# Fitting a nanobody to a thioredoxin family protein

How can a single binder satisfy oily side chains, charged groups and an open stretch of backbone at once? This site on a thioredoxin family protein from Pseudomonadota sets all three side by side: a strand lies near flexible arginines, a loop rich in rings, and a largely hydrophobic helix.

The target sequence: MLRVLSLAFGFALPLPAIADKYLLMAEENGCYWCALWNEEISHIYPKTIEGQTTPLRRYDLHGETPDVEFVRKAHFTPTFILVDNGRDKGRVEGYPGEDFFWSLLTMMFERANISLEKES

The starting nanobody: QVQLQESGGGLVQAGGSLRLSCAASGSTLSPLWAGWYRQAPGKEREQVAGIDFRGDTAYADSVKGRFTISRDNDTVYLQMNSLKPEDTAVYYCAAIFEDPDDPGLLRMYWGQGTQVTVSS

Predicted complex (target, then binder):
Amino acid sequence: MLRVLSLAFGFALPLPAIADKYLLMAEENGCYWCALWNEEISHIYPKTIEGQTTPLRRYDLHGETPDVEFVRKAHFTPTFILVDNGRDKGRVEGYPGEDFFWSLLTMMFERANISLEKES
Amino acid sequence: QVQLQESGGGLVQAGGSLRLSCAASGSTLSPLWAGWYRQAPGKEREQVAGIDFRGDTAYADSVKGRFTISRDNDTVYLQMNSLKPEDTAVYYCAAIFEDPDDPGLLRMYWGQGTQVTVSS
């Protein structure tokens, strides 16, 4: 049993477990390919093993940058960044369309050693 | 430093055929994915065909049965048969490569485009 020594006053527990692994999407207003991804993938993504393994999170490219150890600042939209325990585990700049997004994501999982298992 | 160069465009009568080629320079790696896009004046660029590293292909409904994407070493091809005036556009090659200096970064690169004009 690990105890966290850095307890803050009034805090009883660390934050709820946010998924340690998630897919981060850099997006921006007026991004045609982001809109296309949202139309084609967004509503199915949480229902897939991929989406359950790495739930989607979004950020505006021009807004506040998430607290992630990025290898490189994103400068394209869409950019999909695989995050594991706050670390950048790989990314794709661009969207190759609905039919190829999944195989690309599978390759990213393999390179990041992320297993497509739903439970412990 | 990866550069894509299209060739094979031109003027052709309706019902004719053209074969586009896309050659990569600046990388010794084969693309993880490659695709053909087209853009008619005043329209958004649309995906026409794609092929991934496993050889799996997909096509836009408007070109199924008429266009065939293939690859040979580091060259990607689009065979276009039974061409229609509606196929008139600038055709762009796109490909995703792993950055040789930054493992885990998959970047989409674009060619400069080649004009295809189909006269009626």

Residues are numbered sequentially along each chain, not by an antibody scheme. All structures and binding outcomes here come from calculation, and none has been measured. Each step makes one swap in the working design, and the swap is carried forward only if predicted binding improves.

## CDR3 and CDR2 across the site

The binder's E98, in CDR3, forms a salt bridge with R111 on the target's helix. What happens with E98Y? Predicted binding is reduced. Tyrosine hydrogen-bonds to R111 and packs against it, and small contacts appear elsewhere, but these apparently cannot replace the pairing of opposite charges.

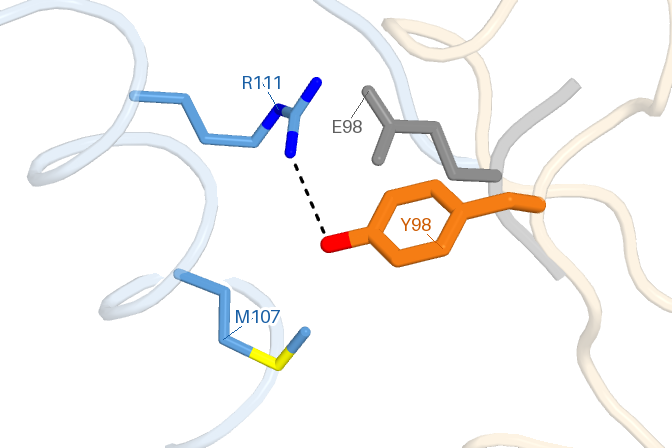
E98Y beside the target's M107 and R111, with the old side chain gray, the new one orange and target residues blue. Throughout, dashed lines are the polar contacts of just the one model drawn; the text goes by what most predictions agree on, which may be fewer bonds.

G50, in CDR2, only grazes the target's F100. What does a ring do here, in G50F? The calculation strongly disfavors it and finds no reliable binding arrangement. There may simply be no room for so large a group.

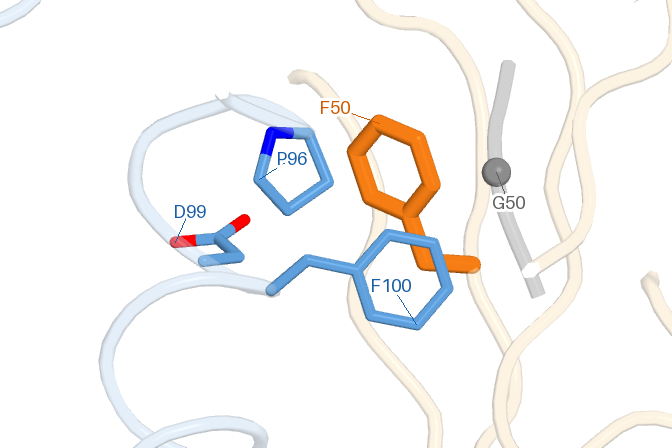
G50F with the target's P96, D99 and F100.

In CDR3, L105 rests against R91 and E93 of the target's strand. Does its isomer, in L105I, behave differently? The variant is predicted to bind more tightly and becomes the working design. Isoleucine keeps both contacts and adds the target's R72, while the binder's R107 now lies against the target's F76. Branching close to the backbone favors an extended chain, which probably suits a segment paired with a strand.

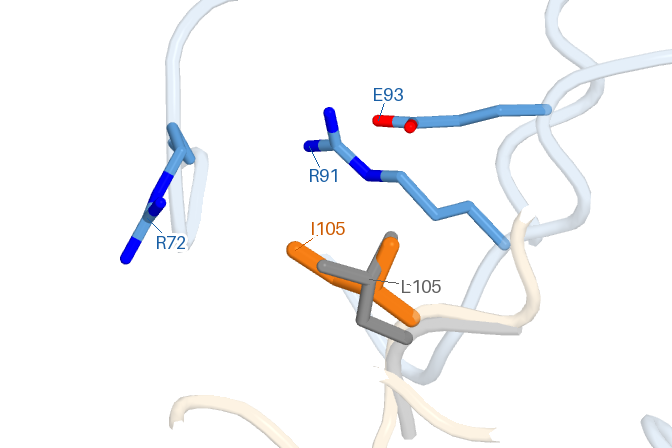
L105I with the target's R72, R91 and E93.

I51, in CDR2, hardly reaches the target's F100. What comes of shortening it with I51V? Predicted binding is essentially unchanged, so isoleucine stays. Valine is just as marginal a contact, suggesting that the missing carbon does little at the interface.

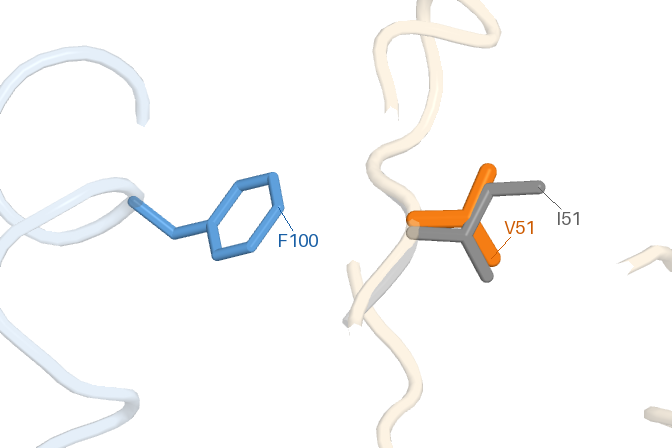
I51V with the target's F100.

M108, in CDR3, pairs its backbone with the target's E93 and lays its side chain on Y95 and P96. How does M108L compare? It is predicted to bind more weakly. The backbone bond survives, but leucine touches G94 and Y95 and misses P96. In the framework, Y37 gains a hydrogen bond to the P96 backbone, while E44 loses the target's Y32. Methionine's longer, unbranched chain may follow this loop better.

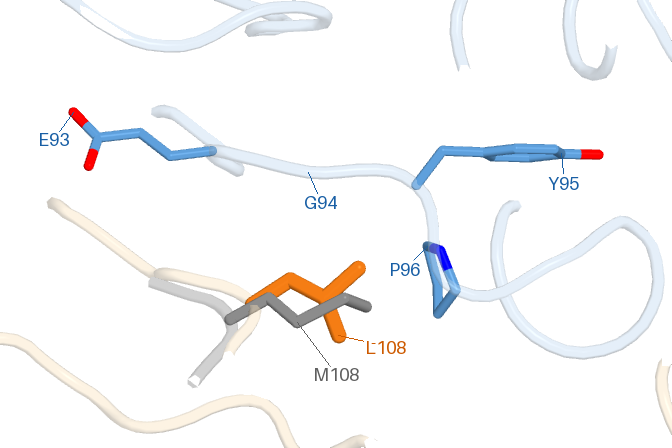
M108L with the target's E93, G94, Y95 and P96.

Return to the binder's G50, at the edge of the target's F100. What about a modest polar side chain, G50N? Predicted binding is greatly reduced. Asparagine does pack against F100, but the binder's E44 loses the target's Y32. As with phenylalanine, added bulk may disturb the way the two faces meet.

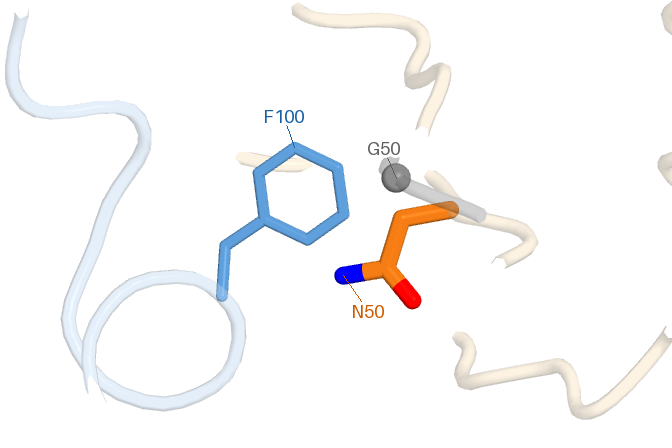
G50N with the target's F100.

## The loop tips

D102, in CDR3, makes a salt bridge with the target's R72. What follows from D102W? Predicted binding stays about level, and the swap is not kept. Tryptophan gives up the bridge and settles against the target's V71, so new hydrophobic contact may roughly offset the lost charge pair.

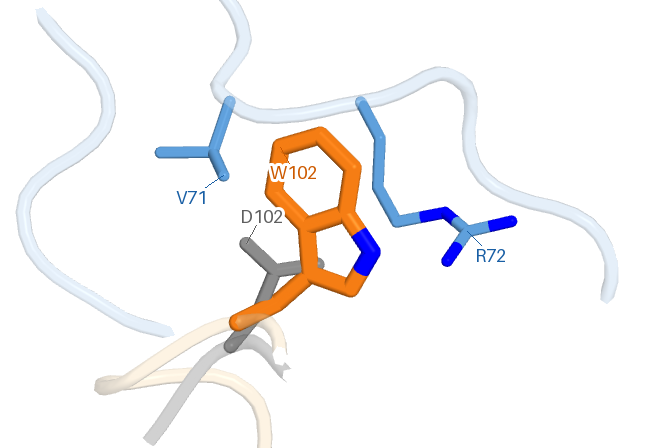
D102W with the target's V71 and R72.

F53, in CDR2, leans on M107 of the target's helix. What is the effect of F53L? The calculation disfavors it. Leucine holds no consistent contact with the target, and the binder's R107 loses the target's F76. The longer, flatter ring is probably needed to reach the methionine.

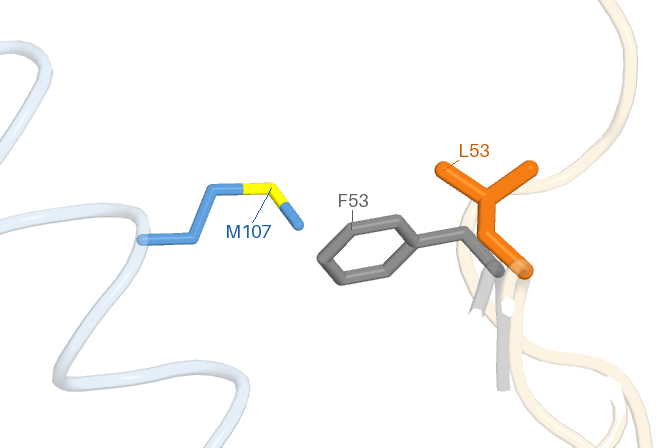
F53L with the target's M107.

P103, in CDR3, just brushes the target's R111. How does the much larger residue in P103W fare? This variant is predicted to bind far more weakly. Tryptophan finds no lasting partner on the target, and removing proline may loosen the turn that leads into the strand pairing.

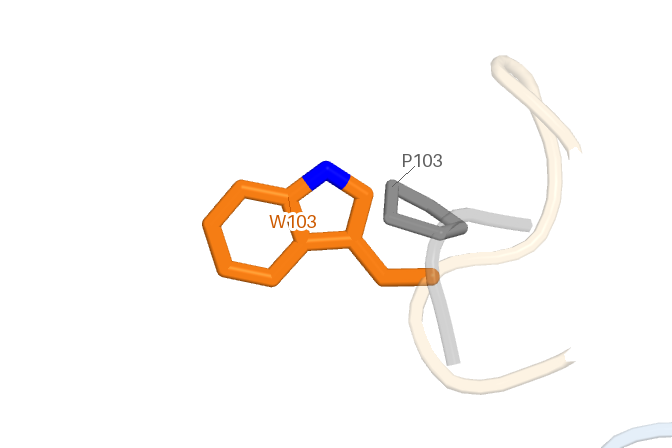
P103W, with no target residue near enough to be drawn.

And if that same proline, beside the target's positive R111, becomes an acid in P103D? Predicted binding is reduced. The backbone at this position hydrogen-bonds to R111, but no salt bridge forms, and the binder's R107 loses the target's F76. Again, proline's hold on the loop shape may be what is missing.

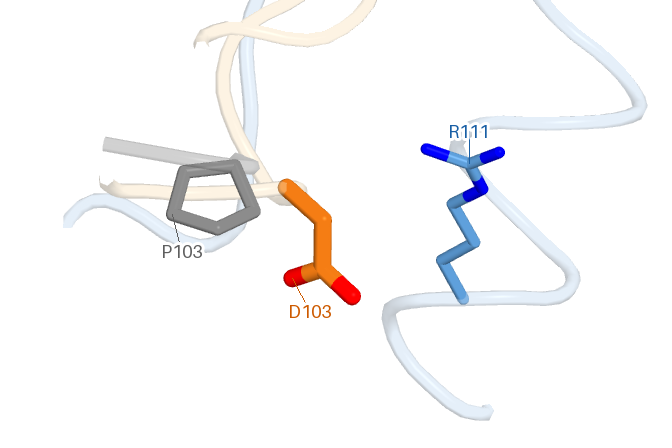
P103D with the target's R111.

## The strand pairing and the hydrophobic patch

The binder's G50 skims the target's F100, whose neighbor is the acidic D99. What does G50R bring? It is heavily disfavored by the calculation, which yields no dependable complex. Aromatic, polar and charged replacements have all fared badly here, pointing to a lack of space more than to any one chemistry.

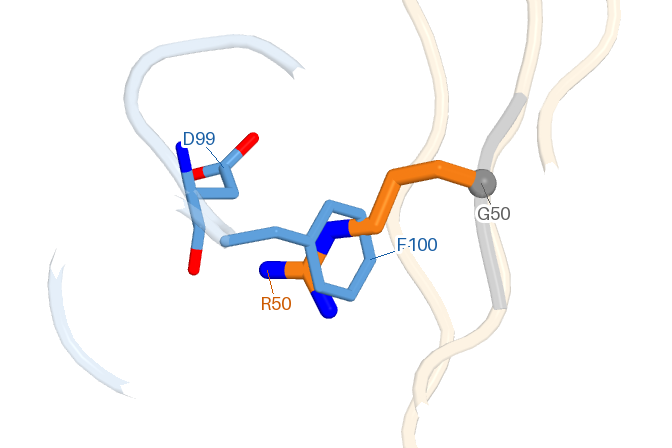
G50R laid onto the earlier design's pose, with the target's D99 and F100.

L106, in CDR3, makes backbone hydrogen bonds with the target's R91 and E93 and packs against V92. What changes with L106T? Predicted binding falls sharply. Threonine keeps the backbone pairing and adds a hydrogen bond to the R91 backbone, and the binder's Y37 gains one to the target's P96. However, the V92 contact disappears, and the binder's I105 loses E93. Extra hydrogen bonds seem a poor exchange for hydrophobic cover on this strand.

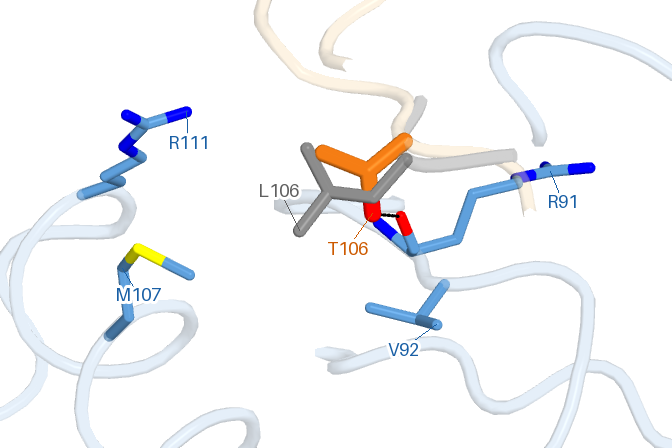
L106T with the target's R91, V92, M107 and R111.

The binder's W33, in CDR1, sits on the target's P96 and F100. What does W33K do? Predicted binding is much weaker, with no convincing placement of the nanobody. Lysine removes a flat face and brings a charge to a nonpolar patch, where shedding water is likely to be costly.

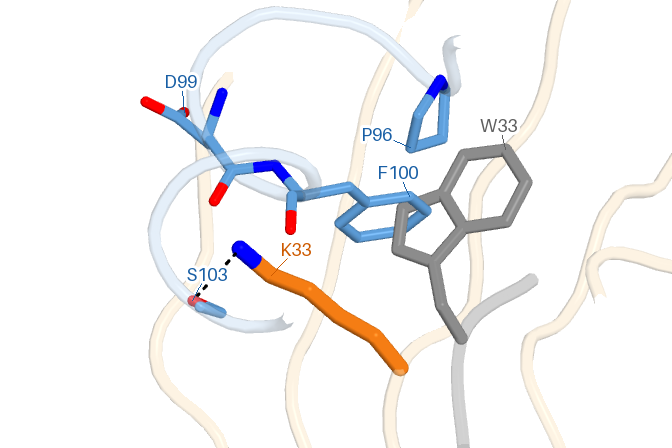
W33K with the target's P96, D99, F100 and S103.

F53 of the binder rests on the target's M107. How does another branched shape, F53I, perform? The variant is predicted to bind more weakly. Like leucine, isoleucine keeps no stable target contact, and the binder's R107 again loses the target's F76. Being hydrophobic is apparently not enough without the ring's reach.

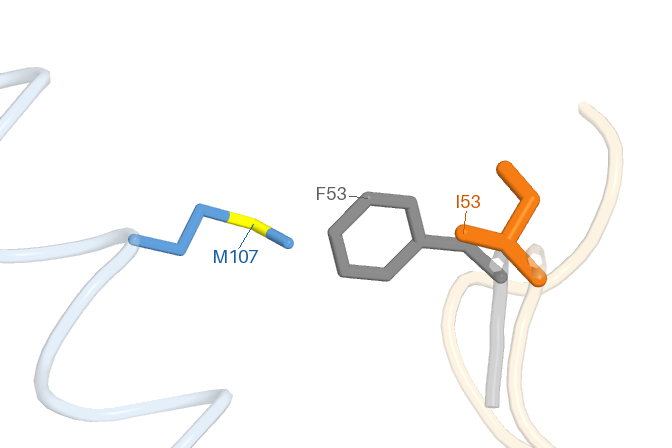
F53I with the target's M107.

The binder's I105 touches the target's R72, R91 and E93. What is the result of I105P? The calculation disfavors it by a wide margin and settles on no trustworthy complex. The binder's G104 and L106, on either side, bond to the target's backbone, and proline probably bends this segment out of the shape that leucine and isoleucine allow.

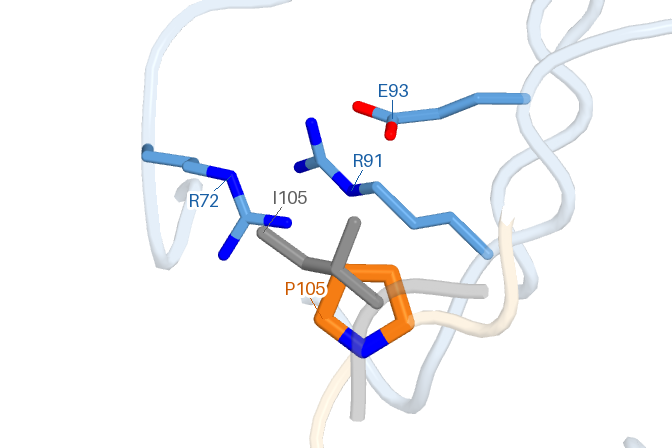
I105P with the target's R72, R91 and E93.

## Near the helix and the adjoining loop

P103 of the binder makes only glancing contact with the target's R111. What about a nonpolar replacement, P103L? Predicted binding is reduced, even though the backbone here hydrogen-bonds to R111 and the binder's Y37 bonds to the target's P96 backbone. The contacts do not explain the loss, but with tryptophan and aspartate also disfavored, proline's rigidity is the likely common factor.

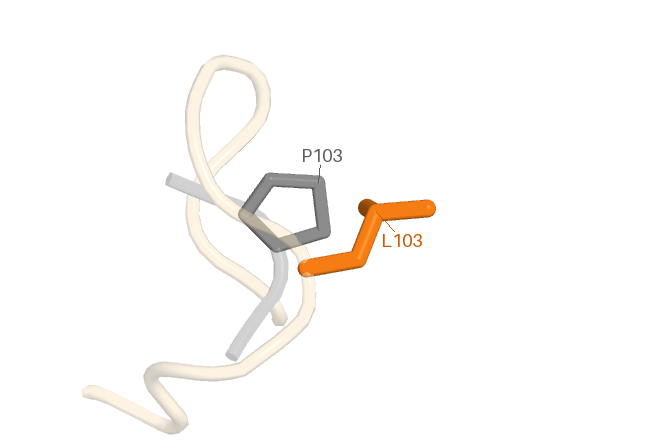
P103L, with no target residue within drawing range.

R54, in CDR2, lies just within reach of the target's S103. What happens when R54Q removes its charge? Predicted binding is much the same, and arginine remains. Glutamine has no persistent target contact, so this position seems peripheral.

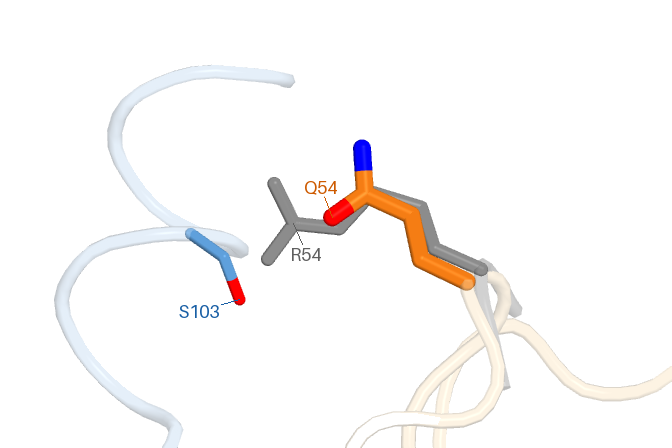
R54Q with the target's S103.

The binder's W33 covers the target's P96 and F100 with a double ring. How does the single ring of W33F compare? Predicted binding is improved, and the swap enters the working design. Phenylalanine touches the same two residues, so the contacts alone do not account for the gain. A compact, wholly nonpolar ring may sit more comfortably on this patch, which would also fit the poor showing of lysine.

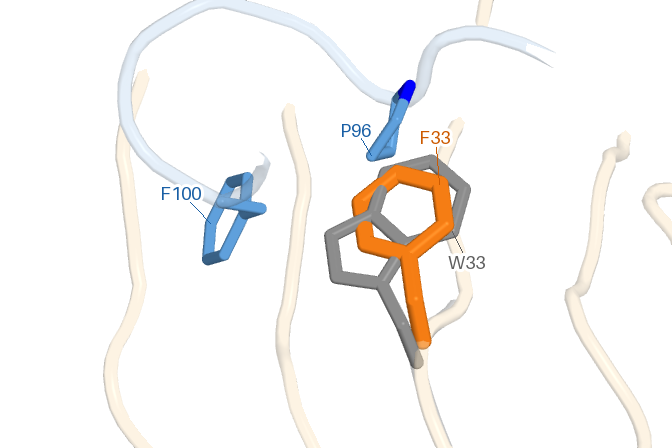
W33F with the target's P96 and F100.

## What the target asks of a binder

The best design carries L105I and W33F. Its interface is modelled with confidence, and it is predicted to bind far more tightly than the starting nanobody.

Its sequence: QVQLQESGGGLVQAGGSLRLSCAASGSTLSPLFAGWYRQAPGKEREQVAGIDFRGDTAYADSVKGRFTISRDNDTVYLQMNSLKPEDTAVYYCAAIFEDPDDPGILRMYWGQGTQVTVSS

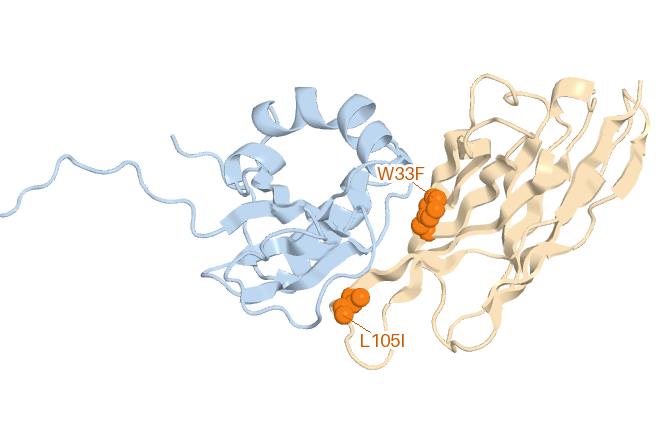
The whole final complex, with the target pale blue, the binder pale orange and the changed side chains as orange spheres.

The predictions favor a CDR3 that pairs with the target's strand, using the backbones of G104, L106 and M108 to bond to R91 and E93. Along that segment, they prefer isoleucine at 105, leucine at 106 against the target's V92, and methionine at 108 reaching the target's P96. Proline is favored at 103, just before the pairing begins, but should be avoided at 105, within it.

Elsewhere, the calculation favors phenylalanine at binder position 33, over the target's P96 and F100, and at 53, against M107. It prefers glutamate at 98 opposite the target's R111, whereas the salt bridge at 102 can be traded for packing. Positions 51 and 54 tolerate the swaps tried.

The main things to avoid are a side chain in place of G50, a charge at 33, a small polar residue at 106 and a branched aliphatic one at 53. In these predictions, an added contact seldom makes up for disturbed packing or backbone shape.